The site on this alpha/beta hydrolase fold-3 domain-containing protein, from leotiomyceta, poses a problem of mixed chemistry. A short helix exposes aliphatic side chains, while the loops around it present charges, amides and backbone groups. A binder has to cover the nonpolar surface while accommodating polar neighbors that are otherwise well served by water.

Target sequence: MTTTPSARQSNPEKSDMVAQLAPVQSPPNPLHPSVQDRLHPEYVAFYNKYILHAQQVHLLPVEVARISGNVPPSHSKPLPVGKIHDLSLSRRETPGPEVPIRCFIPPGAPPRSGWPLVHYYHGGGWVFGDIDTENTVCTHICVRSRAVVITTDYRLAPEDPFPAAIHDAWESFLWSTSSQGQARLKLDLSRVAISGASAGANIAAVIAQKAVLRPQPGVSLRSQVLVVPVTDNTATPCSSPTWKAFEFTAHLPAKKMLWYRHHYLPNQADWSGREASPLLAPDDVFKLLPRSYIIVGELDVLRHDGEEYARKLTANGVPTELSIAEGMPHPFLAMDAVLEAGRTAITNICEELIRAFA

Starting minibinder, 87 residues: MKREYTAKERKFMSGALVEILVTIKEEGKMPDLSKFDFTDEQKENIKDVLLMAKKVLETMPQAEIDVFINDPDARKNYQAFRKEFVD

Backbone model:
Amino acid sequence: MTTTPSARQSNPEKSDMVAQLAPVQSPPNPLHPSVQDRLHPEYVAFYNKYILHAQQVHLLPVEVARISGNVPPSHSKPLPVGKIHDLSLSRRETPGPEVPIRCFIPPGAPPRSGWPLVHYYHGGGWVFGDIDTENTVCTHICVRSRAVVITTDYRLAPEDPFPAAIHDAWESFLWSTSSQGQARLKLDLSRVAISGASAGANIAAVIAQKAVLRPQPGVSLRSQVLVVPVTDNTATPCSSPTWKAFEFTAHLPAKKMLWYRHHYLPNQADWSGREASPLLAPDDVFKLLPRSYIIVGELDVLRHDGEEYARKLTANGVPTELSIAEGMPHPFLAMDAVLEAGRTAITNICEELIRAFA
Amino acid sequence: MKREYTAKERKFMSGALVEILVTIKEEGKMPDLSKFDFTDEQKENIKDVLLMAKKVLETMPQAEIDVFINDPDARKNYQAFRKEFVD
Repeated sequence: MTTTPSARQSNPEKSDMVAQLAPVQSPPNPLHPSVQDRLHPEYVAFYNKYILHAQQVHLLPVEVARISGNVPPSHSKPLPVGKIHDLSLSRRETPGPEVPIRCFIPPGAPPRSGWPLVHYYHGGGWVFGDIDTENTVCTHICVRSRAVVITTDYRLAPEDPFPAAIHDAWESFLWSTSSQGQARLKLDLSRVAISGASAGANIAAVIAQKAVLRPQPGVSLRSQVLVVPVTDNTATPCSSPTWKAFEFTAHLPAKKMLWYRHHYLPNQADWSGREASPLLAPDDVFKLLPRSYIIVGELDVLRHDGEEYARKLTANGVPTELSIAEGMPHPFLAMDAVLEAGRTAITNICEELIRAFA
Repeated sequence: MKREYTAKERKFMSGALVEILVTIKEEGKMPDLSKFDFTDEQKENIKDVLLMAKKVLETMPQAEIDVFINDPDARKNYQAFRKEFVD
């Protein structure tokens, strides 16, 4: 704890401890030496300005974390779309409340065969986030790829731990690929893709596996696009080279990743199941998956998760592209207003989806 | 306790939580919240804030509480709270 001498007054207007704490204080979050000289300068500038002194959410009770931490907006402004529908879905197979979704509809008239469909699952470590979390990337996909984008407001841990989020994401997929969803949104079910970032990419990978194991009538899954995915919830610094190398990295150090995992997967027996750790699915499931595009950050604890998923896809005959964002920590997709790598990732996602839907 | 609050609610609750924690640190006792002219919605949210404060005090070392109350966005919310209700 660092203190600086200051003149304190006892009058009511100036007895406020927070108002009197303007003195310099040692930063609680210094960048760790293992990454400080490797992180891209754009990220270091943002970190020193906004994160260095900020409260880290994994050090708070979840309830407090959810009302805390107002990091400045790092997303660019969402693109205008043709229309947005907020819907609440009745369940077909799984128990629970109705599933809220947001549908982004491209401008203009649909093709005669209908719109392509992208499911996009948001990040936030299965603990944070909502239907508004990643509007920017959803609107870019919607407008630039000319596809309907559905994002699911899946239930969050720890109140609703695994498998609640998987159930909600699956219900959303089933509705959209049913005759009711197809007609409601004017979809071309021969052109479907599944995508997500971080925890959402974990969900996306699981849903893609479920979809190929239970094909829906008329549905062709053309691509999966996984950004900074969690694929192995059994990984530790002892078992993963990037968990070890980047144990103390910015934004998502190993301790914070484990904090998310324990909330989402309180029962350790679930950690190795394929619906928690899609990397651990059998090879014969991988052989069925669509062509894939995987993006990882160079300095991300989860880089190996993405690399191993790409390796296993390739080993099983699935066309797969892996992109490594140089100098990037975990959250760069969400930082396109401040990071060129974030803008590049959004563009590359849109270009893959255009190619997949061609 | 709710899992979702509006942005306006989160700002109010964040400011109120910091007011409680700072008052306890500075004065050794809870602030008298009955003196504030809260709306009915704010009164309901204060019940949740009191549970949050209890959990913070029961589970966090003081060094971590100090980081929390000095977080720049928490300080902005606290300053707004004091301007509206204390000054």

All structures here are computed, and every effect on binding reflects a prediction model's assessment of the interface rather than a measurement.

## Candidate 1: V67N and R75Q

In the starting design, binder V67 in helix 3 rests against target P28 and Q55, and binder R75 in helix 4 lies on target L21. Replacing both is predicted to destabilize the complex severely. The binder shifts, its N67 meeting target P27 and its Q75 finding no lasting partner. Lost nonpolar packing is a plausible cause, though the two effects cannot be separated.

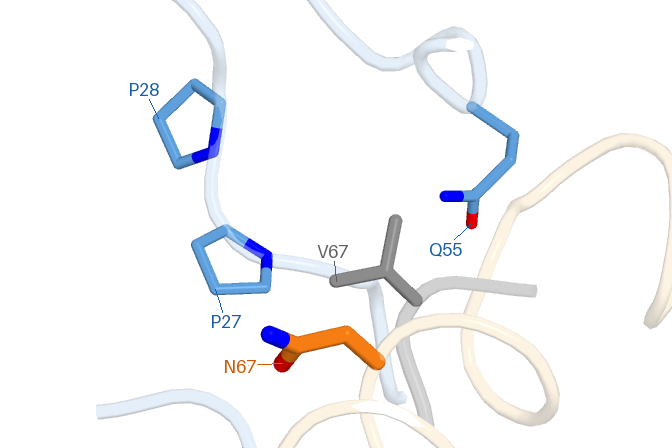
V67N near target P27, P28 and Q55, with the old side chain gray, the new one orange and target residues blue. Each close-up shows one of several predicted models, with close polar atoms joined by dashes; the text goes by what most predictions agree on, which may be fewer bonds.

## Candidate 2: R10K

Binder R10, in helix 1, leans on target I67. With lysine there, the design ranks far worse than the start. In a shifted pose, K10 forms a salt bridge with target D16 and touches target V18, while binder F68 and D73 lose their hydrogen bonds to target Q55 and N70. In this sequence, lysine may favor a competing placement of the binder.

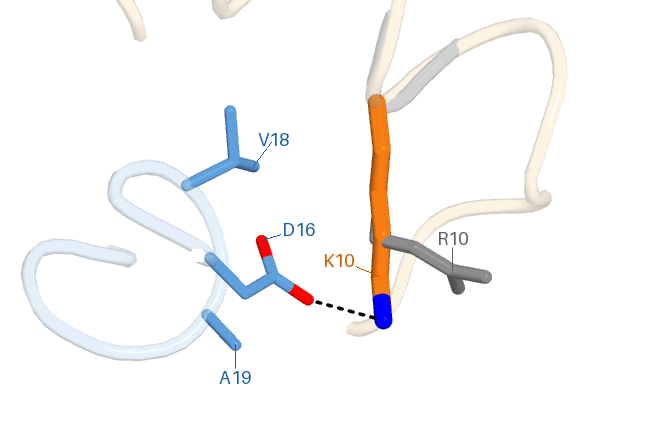
R10K with target D16, V18 and A19, the old binder superimposed on the new pose.

## Candidate 3: Y5W and R82P

Binder Y5, in the N-terminal loop, also covers target I67, whereas binder R82 in helix 4 has no consistent target contact. This candidate is a much poorer predicted binder. It cannot be placed reliably on the target, so no new contacts explain the result. Tryptophan could crowd the interface, or proline could disrupt helix 4.

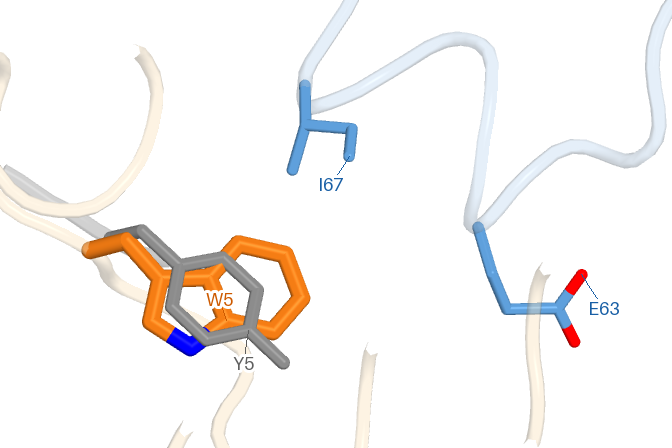
Y5W beside target E63 and I67, with the variant overlaid on the earlier pose.

## Candidate 4: F68Y and R75F

Binder F68, in helix 3, sits against target Q55, L60 and V64, and its backbone hydrogen-bonds to that glutamine. Binder R75 touches target L21. Predicted affinity falls sharply with the two substitutions, and no dependable pose emerges. A tyrosine hydroxyl may be costly to bury against aliphatic side chains, but the change at binder position 75 could equally be responsible.

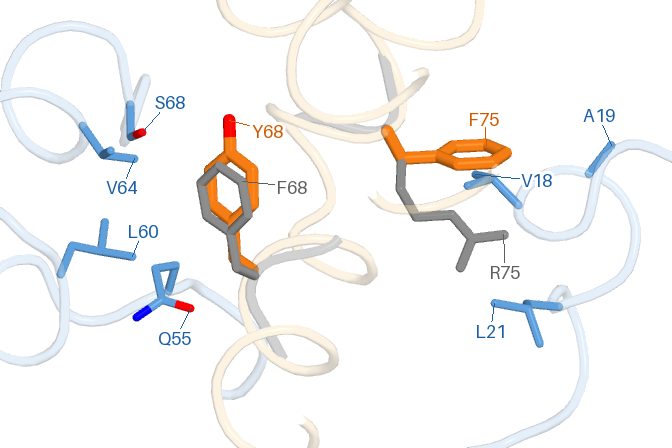
F68Y and R75F overlaid on the earlier pose, with target residues including L21, Q55, L60 and V64.

## Candidate 5: R3K

From the N-terminal loop, binder R3 packs against target R66 and E159, hydrogen-bonds to the backbone of target L156 and forms a salt bridge with target D160. Lysine is predicted to diminish binding greatly. The pose moves, and K3 only grazes target R66 and L156. Positive charge alone appears insufficient, perhaps because arginine's flat guanidinium offers packing and hydrogen bonding that an amine cannot match.

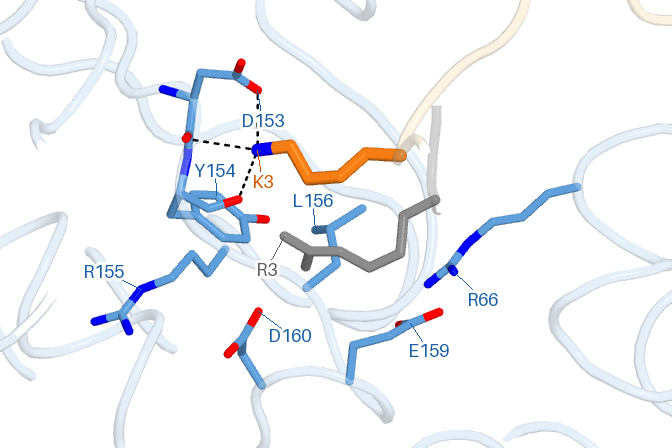
R3K among target residues including R66, L156, E159 and D160.

## Candidate 6: R3P and D73L

Binder R3 reaches target R66, L156, E159 and D160, while binder D73 in helix 4 touches target N70 and hydrogen-bonds to its backbone. With proline and leucine in their places, the design ranks far worse. Its position on the target is uncertain. Neither new side chain can form hydrogen bonds, which may loosen both attachment points.

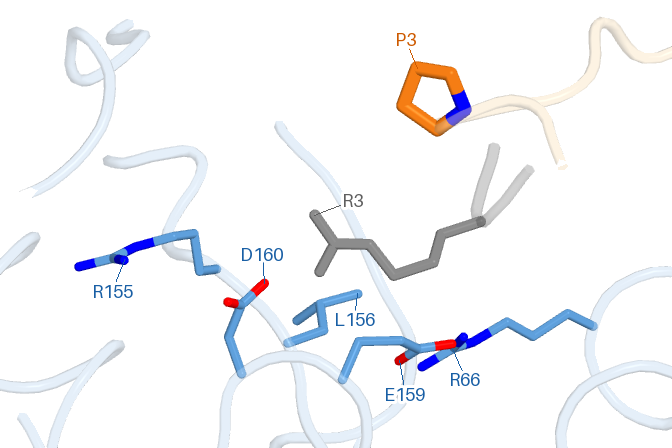
R3P superimposed on the earlier pose, near target R66, R155, L156, E159 and D160.

## Candidate 7: R3Y and D73Q

Here tyrosine replaces binder R3 beside target R66 and the L156 loop, and glutamine replaces binder D73 beside target N70. The pair is predicted to destabilize the complex strongly, leaving no trustworthy pose. Both new side chains can form hydrogen bonds, so shape or charge probably matters at one or both positions.

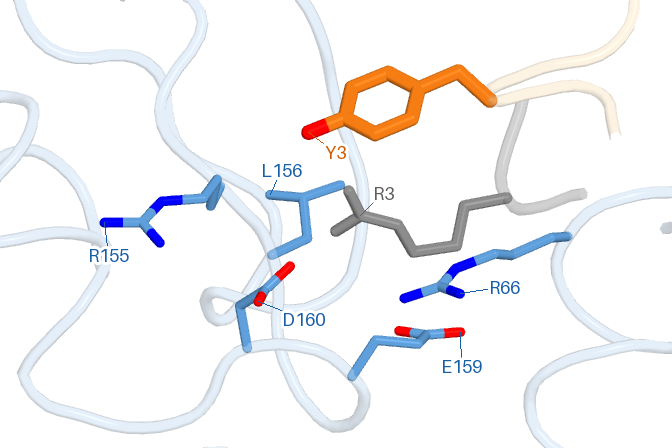
R3Y overlaid on the earlier pose, near target R66, R155, L156, E159 and D160.

## Candidate 8: R3D

This substitution reverses the charge of binder R3, whose partners include target E159 and D160. Predicted affinity falls steeply, and the starting sequence remains the best design so far. No clear binding arrangement is found. Aspartate is probably too short to make arginine's contacts, and the target's acidic loop may repel it.

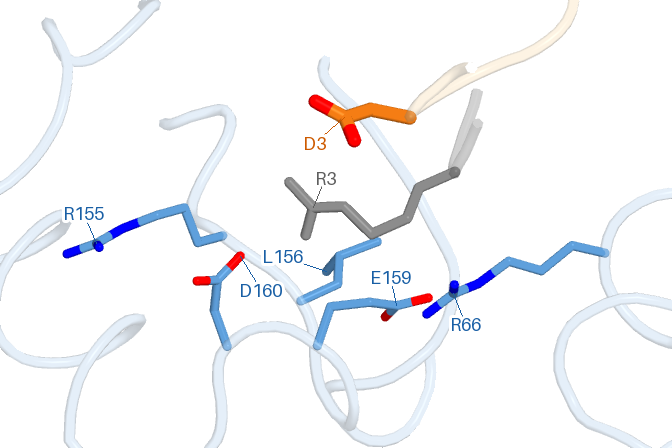
R3D placed on the earlier pose, with target R66, R155, L156, E159 and D160.

## Candidate 9: A74M

Binder A74, in helix 4, makes no persistent contact with the target. Methionine gives a better predicted binder, which becomes the best design so far. M74 reaches target S68, and binder F68 now touches that serine too. The longer, flexible side chain likely fills space beside the target helix that alanine leaves open.

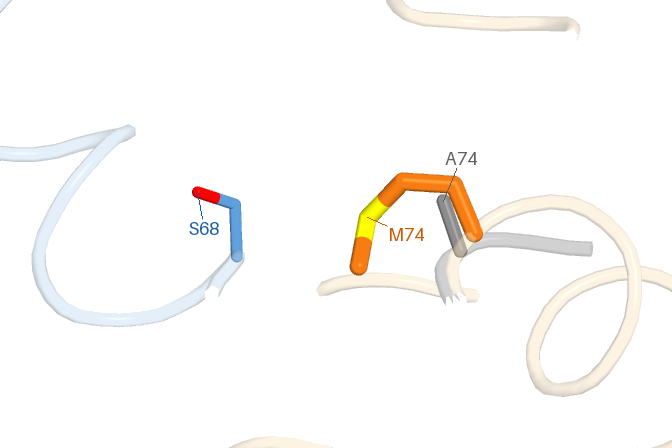
A74M next to target S68.

## Candidate 10: S14L and M60V

In the design carrying A74M, binder S14 in helix 1 brushes target I67, and binder M60, in a loop, lies across target L60 and P61. The two substitutions are predicted to diminish binding drastically, and the pose becomes unreliable. Leucine may be too bulky for its space, or the short, branched valine may lack methionine's reach. Neither is tested alone.

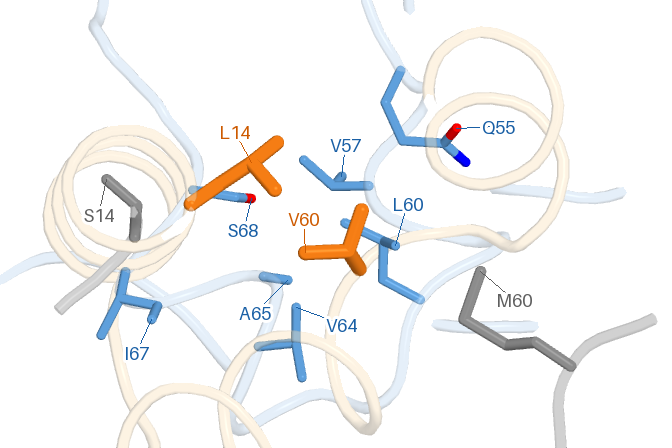
S14L and M60V overlaid on the earlier pose, with target residues including L60, V64 and I67.

## Candidate 11: N77Q

Binder N77, in helix 4, makes only glancing contact with target N70. Lengthened by one methylene, it gives a candidate that ranks far worse than the A74M design. The binder adopts a different pose, in which Q77 has no stable target partner. The faint original contact does not explain so large an effect.

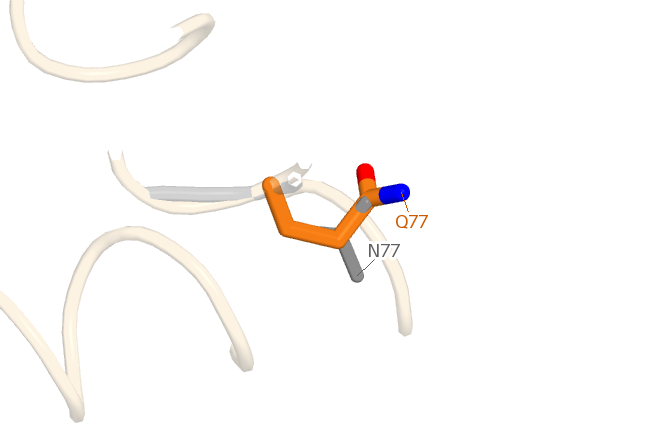
N77Q with the old binder superimposed on the new pose and no target residue near enough to draw.

## Candidate 12: V67S and M74A

Binder V67 contacts target P28 and Q55, and binder M74 contacts target S68. Shrinking both yields a far poorer predicted binder with no well-defined pose. M74A reverses the gain of candidate 9, but the starting design docks with alanine there, so V67S probably adds damage. Together with candidate 1, this suggests that binder position 67 prefers a nonpolar side chain.

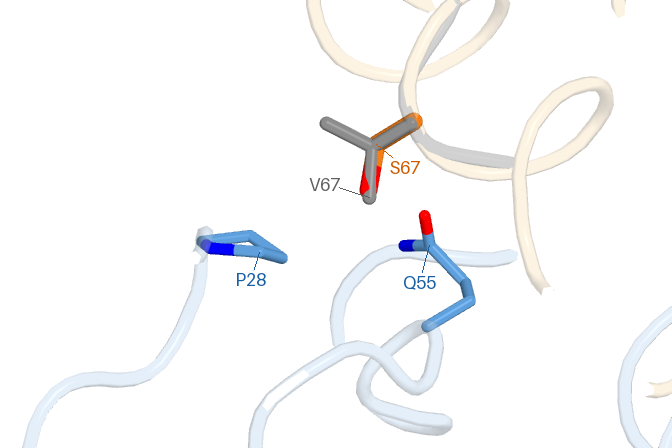
V67S overlaid on the earlier pose, beside target P28 and Q55.

## Candidate 13: E4N and R10K

In the A74M design, binder E4 in the N-terminal loop touches target D130, placing its negative charge near both that residue and target D153. Binder R10 rests on target I67. Together the substitutions are predicted to boost binding, and both are carried forward.

Binder N4 still touches target D130 and now hydrogen-bonds to the backbone of target G129, while binder K10 stays on target I67. Binder E64 gains backbone and side-chain hydrogen bonds to target Q55 as binder F68 loses its backbone bond there. Relief of charge repulsion is a plausible explanation, especially since R10K alone ranks far worse in candidate 2. That comparison lacks M74, however, and E4N is never tested alone, so the gain belongs to the pair.

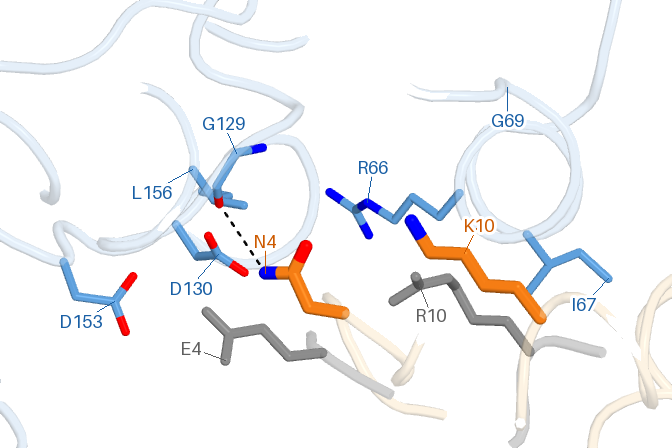
E4N and R10K with target residues including I67, G129, D130 and D153.

## Candidate 14: R3D

In the best design so far, binder R3 lies against target R66 and L156, without its original salt bridge. Aspartate is again predicted to destabilize the complex severely, and the substitution is not kept. The binder has no reliable placement. Arginine's value therefore seems to extend beyond one ion pair, probably to its reach and packing, although repulsion of the aspartate may also contribute.

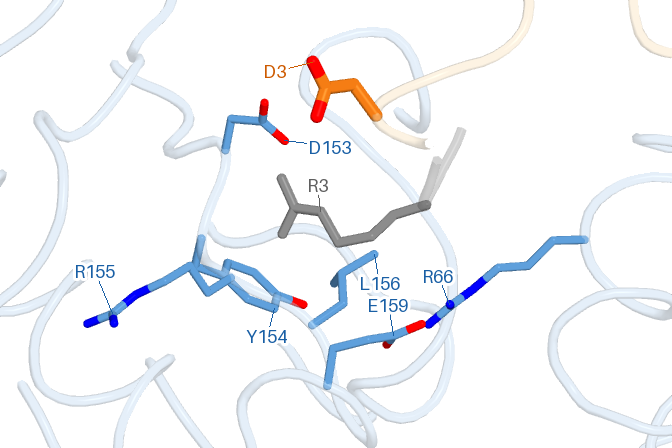
R3D superimposed on the earlier pose, with target residues including R66, D153, L156 and E159.

## What the predictions favor

The best design overall is candidate 13, which carries E4N, R10K and A74M. It ranks far better than the start, and its interface is predicted with confidence.

Its sequence: MKRNYTAKEKKFMSGALVEILVTIKEEGKMPDLSKFDFTDEQKENIKDVLLMAKKVLETMPQAEIDVFINDPDMRKNYQAFRKEFVD

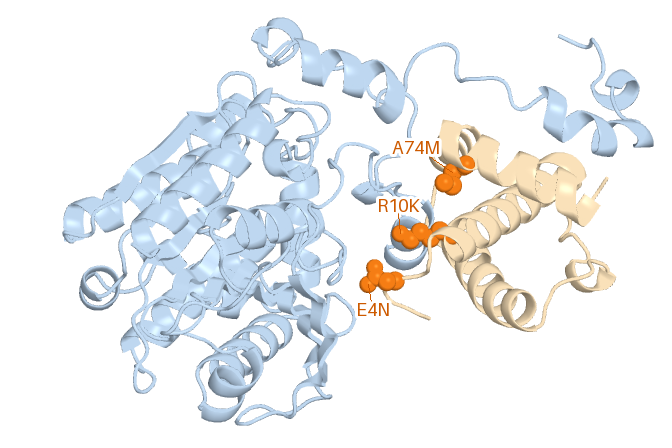
The whole final complex, with the target pale blue, the binder pale orange and the side chains changed by E4N, R10K and A74M as orange spheres.

The predictions favor broad nonpolar coverage of the target from L60 to S68. Binder Y5, K10, M13 and M52 surround target I67, binder L17, M52 and F68 cover target V64, and binder M60 lies over target L60 and P61. Methionine at binder position 74 extends that coverage to target S68, and binder V67 supplies a small nonpolar contact with target P28.

Polar contacts border this patch. Binder K55 pairs with target E63, binder E64 and D71 hydrogen-bond to target Q55, and binder D73 does so to target N70. Arginine at binder position 3 is the best-supported preference, since lysine and aspartate each rank far worse as single substitutions. At binder position 4, a neutral amide appears to suit the target's aspartates, with the caveat that it is tested only alongside K10, whose effect seems to depend on context.

The predictions argue against replacing binder R3 or lengthening binder N77 to glutamine. More tentatively, because the evidence comes from paired substitutions, they disfavor an acid at binder position 4, a polar residue at 67, tyrosine at 68, a shorter side chain at 60 and proline at 82.